# Reshaping a minibinder against an NlpC/P60 domain

The target was an NlpC/P60 domain-containing protein from Bacillales, and the binder was a 68-residue miniprotein. Nothing was measured at the bench; every structure and outcome here is a computed prediction.

Target sequence: MKGRTTLKKVILSLLAAAAIFTSAAPSTYASEVKLESVVDQVLGTPYVYGGTTTSGFDCSGFILYVLKKFNVDDLPRTSQSQARVGTSVAKDDLRVGDLVFFNTFGRGVSHAGIYIGDNQFAHSSSSKGVRISKLSDSYYQDRYVTARRVVDEKSYSKMMSQ

Starting binder: QEFQFQRPDDPEGDATPEERVRHFRDVARAIRNRLGKDNPQFQRALDELARAVPDPDIRRALREVRAE

This is the structural model for those sequences.
Amino acid sequence: MKGRTTLKKVILSLLAAAAIFTSAAPSTYASEVKLESVVDQVLGTPYVYGGTTTSGFDCSGFILYVLKKFNVDDLPRTSQSQARVGTSVAKDDLRVGDLVFFNTFGRGVSHAGIYIGDNQFAHSSSSKGVRISKLSDSYYQDRYVTARRVVDEKSYSKMMSQ
Amino acid sequence: QEFQFQRPDDPEGDATPEERVRHFRDVARAIRNRLGKDNPQFQRALDELARAVPDPDIRRALREVRAE
Repeated sequence: MKGRTTLKKVILSLLAAAAIFTSAAPSTYASEVKLESVVDQVLGTPYVYGGTTTSGFDCSGFILYVLKKFNVDDLPRTSQSQARVGTSVAKDDLRVGDLVFFNTFGRGVSHAGIYIGDNQFAHSSSSKGVRISKLSDSYYQDRYVTARRVVDEKSYSKMMSQ
Repeated sequence: QEFQFQRPDDPEGDATPEERVRHFRDVARAIRNRLGKDNPQFQRALDELARAVPDPDIRRALREVRAE
């Protein structure tokens, strides 16, 4: 007589149903903190040299503002310094939240953005303010310098609506 | 109040020549507004910009901001 086997099957089914229910209720994660939502709220904010607020951002000030929403509070102020923190990331290994750095001014790093997936990055552009651009755009492709991972796994999960 | 000079983005690909000049004028004015025109750090920041950007129209704009 195998009554305990039947009870174990019921418990396993309830756990499977709970897992489906948990994944089917993503609103708890989507409404709290999502990188796309933070970026969307500030799209079009003008570029202001030295700016770190919604009144205007420069490239590295935008990064400080956004990553602070994900508890990354220890980034340095300039793009040159930001390009030296965290761990180096190969372009093919980019994930959402990785920082991308460019030489748009001559020697060394002079511009920065946040990778948002799908070959795209968000940045405060000097000509257009906060916008989304593609890494495959020849202007940025030709000026690409490096990428850095500064976001731990907990903060990464928040960015992905977890 | 901490100021850290940072090389600005150069909007060459997205901007007309006039828009590019306006951008560097605005950068220079932002530095002046932060530091004041009598602060030696303001003069040094504009010297660095002028050195890094060999464009004569931009260099003229930086001189104009100094004189404001």

The starting design laid its N-terminal loop across the target. Binder Gln6 hydrogen-bonded to target Asp58, Ser60 and the Ser79 backbone, while binder Asp9 lay against target His111 and Ser126. Binder Val27, Ala30 and Ile31, on the first helix, covered target Tyr49, and binder Phe24, Ala52 and Val53 gathered around target Phe105.

Each mutant was made from the working design, the best one up to that point. Residues belong to the binder unless marked as the target's.

## Mutant 1

His23 to Leu came out as probably looser than the starting design. From the first helix, the histidine had rested on target Tyr47 and Ser126. The leucine version could not be placed reliably, so a preference for a polar ring here was only an inference.

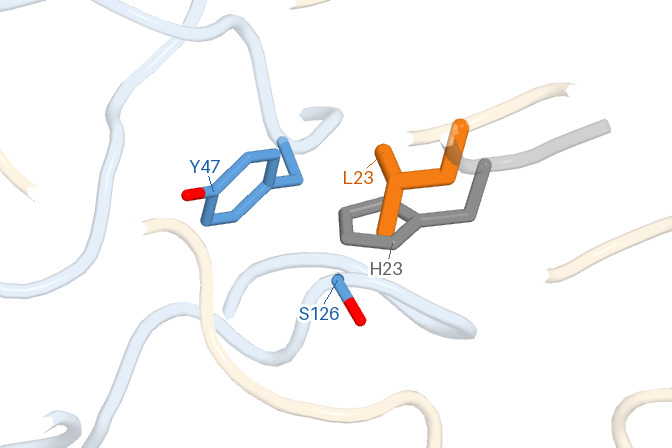
His23 to Leu beside target Tyr47 and Ser126, with the old side chain gray, the new one orange and target residues blue. In every panel, a dashed line is a polar contact in that particular model; the text follows the consensus of the predictions, so the two can differ.

## Mutant 2

With Asp9 to Asn, Gly13 to Pro and Ala52 to Ile, predicted binding improved greatly. Asn9 stayed on target His111 but gave up the aspartate's bonds to target Ser126. Pro13 settled against target Tyr139, which glycine had only grazed, and Ile52 offered target Phe105 a larger hydrophobic side chain from the second helix. A stiffer loop and fuller packing may have helped, though no swap was isolated. All three entered the working design.

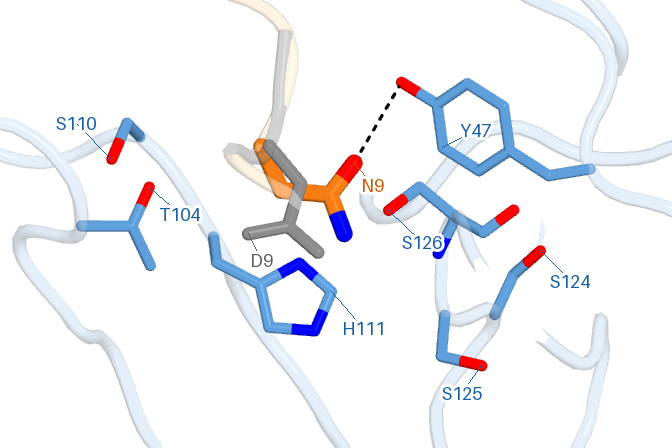
Asp9 to Asn, with target Thr104, His111 and Ser126.

## Mutant 3

Glu12 to Asp was a predicted loss for binding. The shorter loop residue kept the salt bridge to target Arg131, but left target Tyr139 and Tyr140 for target Ser125 and Ser126. Charge alone was apparently insufficient, and the reach to hydrogen-bond with target Tyr140 may have mattered.

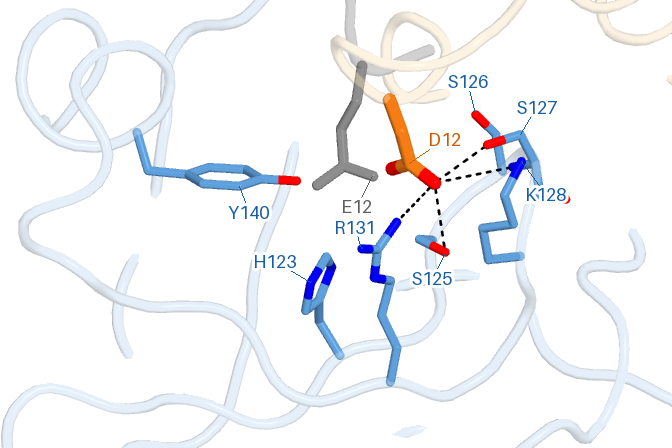
Glu12 to Asp, with target Ser125, Ser127, Arg131 and Tyr140.

## Mutant 4

Gln4 to Glu, Gln6 to Trp and Pro11 to Leu together looked far looser than the working design in the model. Among these loop residues, Glu4 found target Gln80 and the Leu11 backbone bonded to target Tyr139. Trp6, however, lost glutamine's hydrogen bonds to target Asp58, Ser60 and Ser79, making it the likeliest culprit of the three.

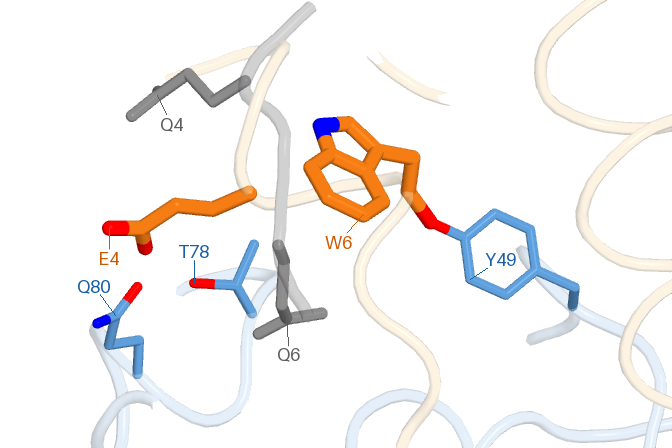
Gln6 to Trp and Gln4 to Glu near target Tyr49, Thr78 and Gln80, with the old binder laid onto the new pose.

## Mutant 5

With Ile31 to Met, modelled binding suffered. Both side chains reached target Tyr49 from the first helix, so the contacts did not explain the drop. Flexible methionine may have supported the ring less well than branched isoleucine.

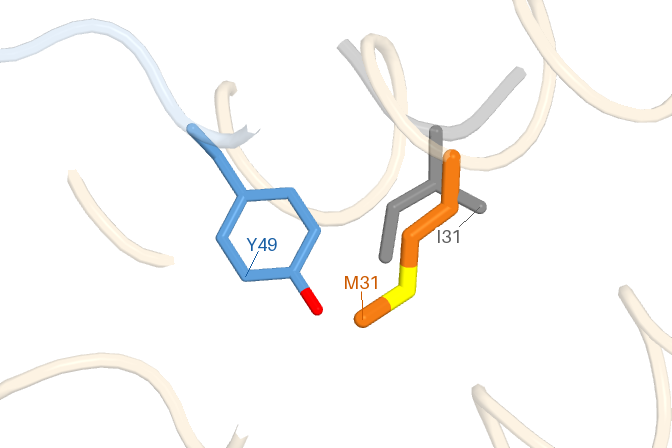
Ile31 to Met beside target Tyr49.

## Mutant 6

Pro11 to Gln with Ala30 to Ser was predicted to be binding-neutral, and neither was kept. Gln11 extended its loop contact from target Ser126 to Ser127, and helical Ser30 still met target Tyr49. Glu12 stopped leaning on target Tyr139 and Tyr140 but retained its hydrogen bond to the latter.

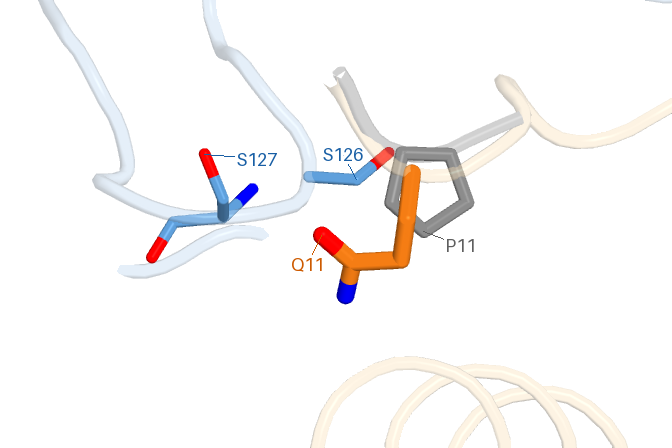
Pro11 to Gln beside target Ser126 and Ser127.

## Mutant 7

Gln6 to Glu with Asp10 to Phe was computed to be looser than the working design. Glu6 kept its bonds to target Ser60 and Ser79, but put a negative charge beside target Asp58, where the amide had hydrogen-bonded. Phe10 lay on target Thr104 and Phe105 much as aspartate had. Repulsion seemed the simpler explanation, although the two loop swaps were not separated.

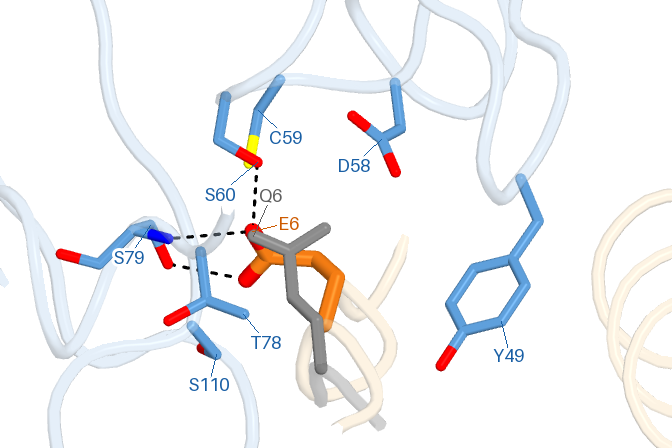
Gln6 to Glu, with target Asp58, Cys59, Ser60 and Ser79.

## Mutant 8

With Gln6 to Trp alone, predicted binding suffered badly. The indole touched target Tyr49, Arg77 and Thr78 and even bonded to target Asp58, but the links to target Ser60 and Ser79 were gone. This polar site seemed to need a slim amide that both donates and accepts hydrogen bonds.

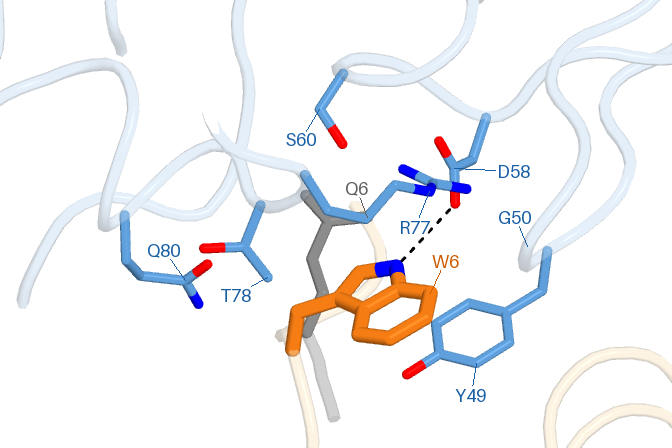
Gln6 to Trp, with target Tyr49, Asp58, Ser60 and Arg77.

## Mutant 9

Arg7 to Tyr, Val27 to Asp and Arg51 to Glu amounted to a large predicted loss. In the loop, Tyr7 added contact with target Gln80 but lacked arginine's bond to the target Arg107 backbone. On the second helix, Glu51 removed a like charge near that same target arginine, yet scarcely reached it. Asp27 replaced a hydrophobic contact on target Tyr49 with a carboxylate, plausibly costly to strip of water, though its share was not isolated.

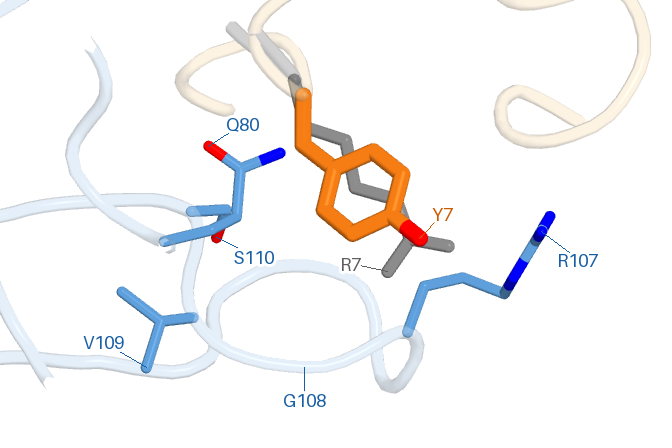
Arg7 to Tyr, with target Gln80, Arg107 and Ser110.

## Mutant 10

Pro11 to Glu with Arg20 to Met was predicted to be much looser than the working design. Pro11 had rested on target Ser126, while Arg20, on the first helix, only brushed target Phe105. No dependable complex emerged, leaving the cause unresolved.

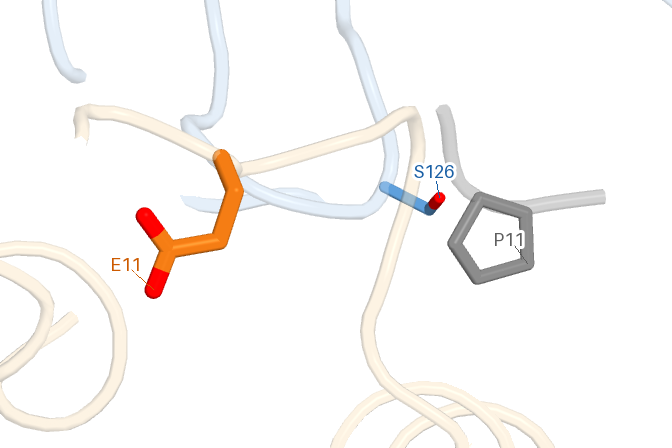
Pro11 to Glu near target Ser126, with the mutant laid onto the earlier design's pose.

## Mutant 11

With Arg7 to Tyr by itself, predicted binding improved, and the swap was kept. The ring lay against target Gln80 and Ser110, and Gln4 gained contact with target Thr78. Removing a positive charge near target Arg107 may have outweighed the lost backbone bond. This pointed to the other swaps as the trouble in mutant 9.

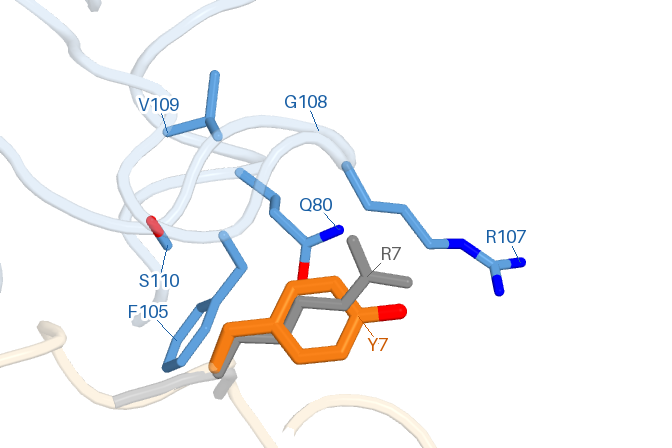
Arg7 to Tyr, with target Gln80, Phe105, Arg107 and Ser110.

## Mutant 12

Val27 to Ala was a loss for modelled binding. Alanine still touched target Tyr49, but Gln6 lost its bond to target Asp58 and other loop contacts shifted. Valine's hydrophobic bulk may have helped seat both helix and loop, which would also fit the earlier aspartate result.

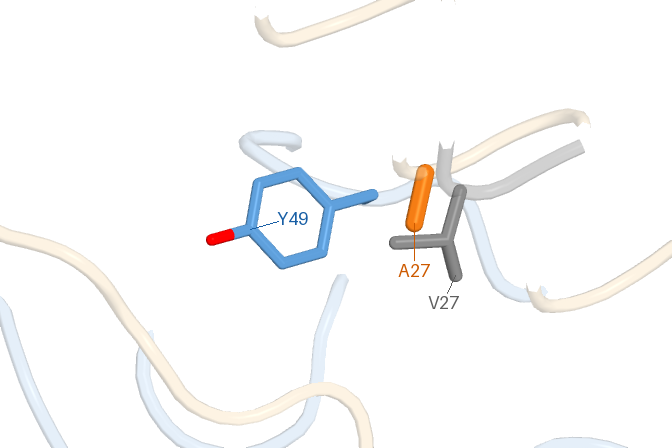
Val27 to Ala beside target Tyr49.

## Mutant 13

Asn9 to His with Ala15 to Ser was computed to be tighter than the working design, and both were carried forward. By this stage Asn9 had been bonding to target Thr104 and Ser126. Histidine fitted among target Tyr47, His111, Ser125 and Ser126 and hydrogen-bonded to target Ser126 and Tyr140. Position 15 hardly met target Ser127 either way, so the imidazole was the likelier contributor, though untested alone.

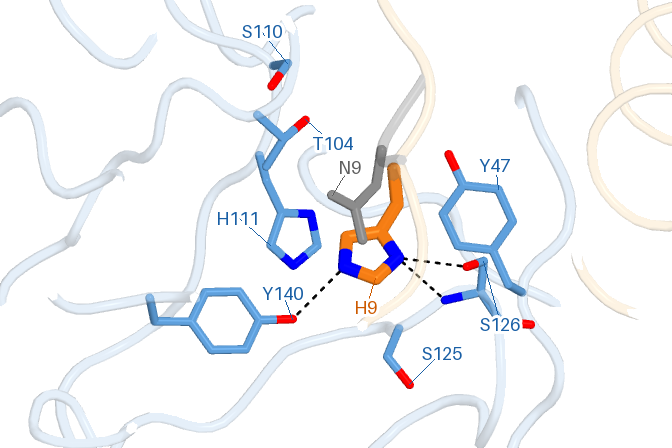
Asn9 to His, with target Tyr47, His111, Ser126 and Tyr140.

## Mutant 14

With Phe24 to Met and Ile52 to Asn, expected binding suffered. Met24 remained on target Phe105, while Asn52 left it to hydrogen-bond with target Arg107. Either helical swap could have thinned the hydrophobic cover on that target ring.

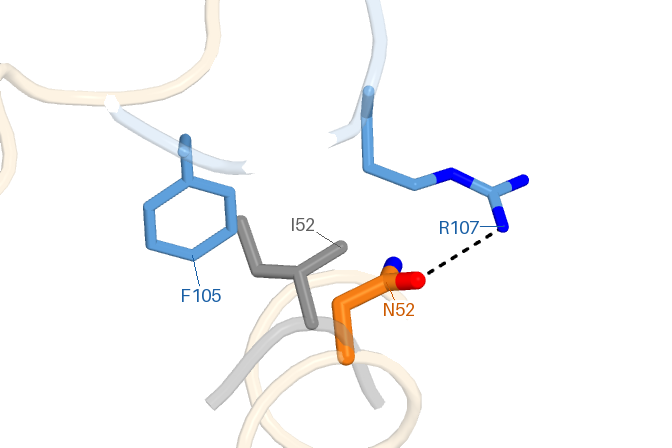
Ile52 to Asn, with target Phe105 and Arg107.

## Mutant 15

Glu12 to Tyr was a predicted loss. Tyrosine made only a backbone bond to target Tyr139, forfeiting the salt bridge to target Arg131 and the bonds to target Ser127 and Tyr140. His9 also lost its bond to target Tyr140. Taken with the aspartate mutant, this suggested that both length and charge counted.

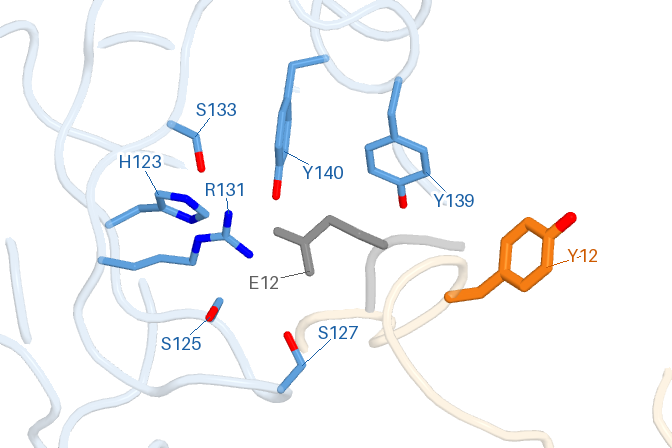
Glu12 to Tyr, with target Ser127, Arg131, Tyr139 and Tyr140.

## Mutant 16

Phe3 to Asp, Phe5 to Trp and Glu12 to Ala were together modelled as far looser than the working design, with no trustworthy placement. Both loop phenylalanines had only skimmed the target around its Tyr49. Removing the well-connected Glu12 carboxylate was the obvious suspect, but the other swaps could not be cleared.

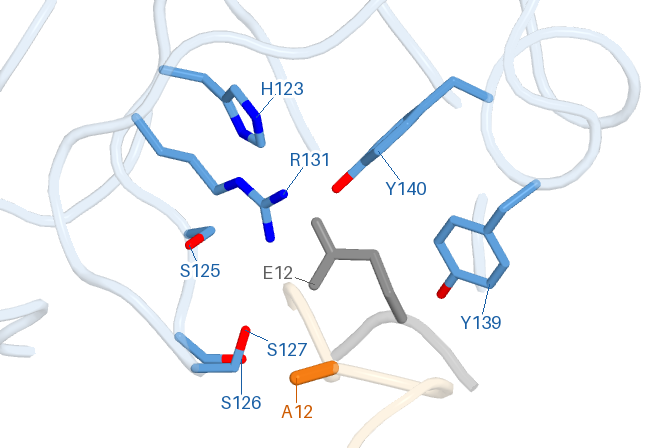
Glu12 to Ala near target Ser127, Arg131 and Tyr140, with the mutant laid onto the earlier design's pose.

## The final design and what the target wants

Mutant 13 was the best overall, predicted to be far better than the start and with a confidently modelled interface. It carried Arg7 to Tyr, Asp9 to His, Gly13 to Pro, Ala15 to Ser and Ala52 to Ile.

Final binder: QEFQFQYPHDPEPDSTPEERVRHFRDVARAIRNRLGKDNPQFQRALDELARIVPDPDIRRALREVRAE

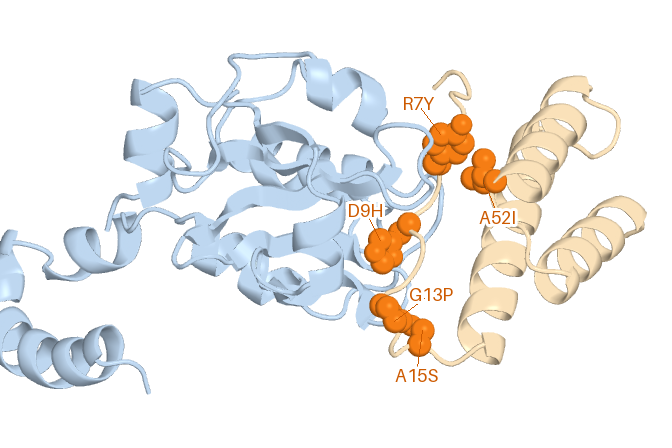
The whole final complex, with the target pale blue, the binder pale orange and side chains that differ from the start as orange spheres.

The predictions favored a loop with closely matched polar groups: a neutral amide at position 6 for target Asp58, Ser60 and Ser79, and a full-length glutamate at 12 for target Ser127, Arg131 and Tyr140. They preferred tyrosine to arginine at 7, beside target Arg107. Histidine at 9, near target His111 and Ser126, and proline at 13, on target Tyr139, also looked useful, though each arrived with other swaps.

Around that loop, they favored hydrophobic cover for two target rings, with Val27 and Ile31 on target Tyr49 and probably Phe24 and Ile52 on target Phe105. They also favored keeping His23 against target Tyr47. They argued against bulk or, less certainly, negative charge at 6, a shortened or uncharged residue at 12, and trading the hydrophobic side chains at 27 and 52 for small or polar ones.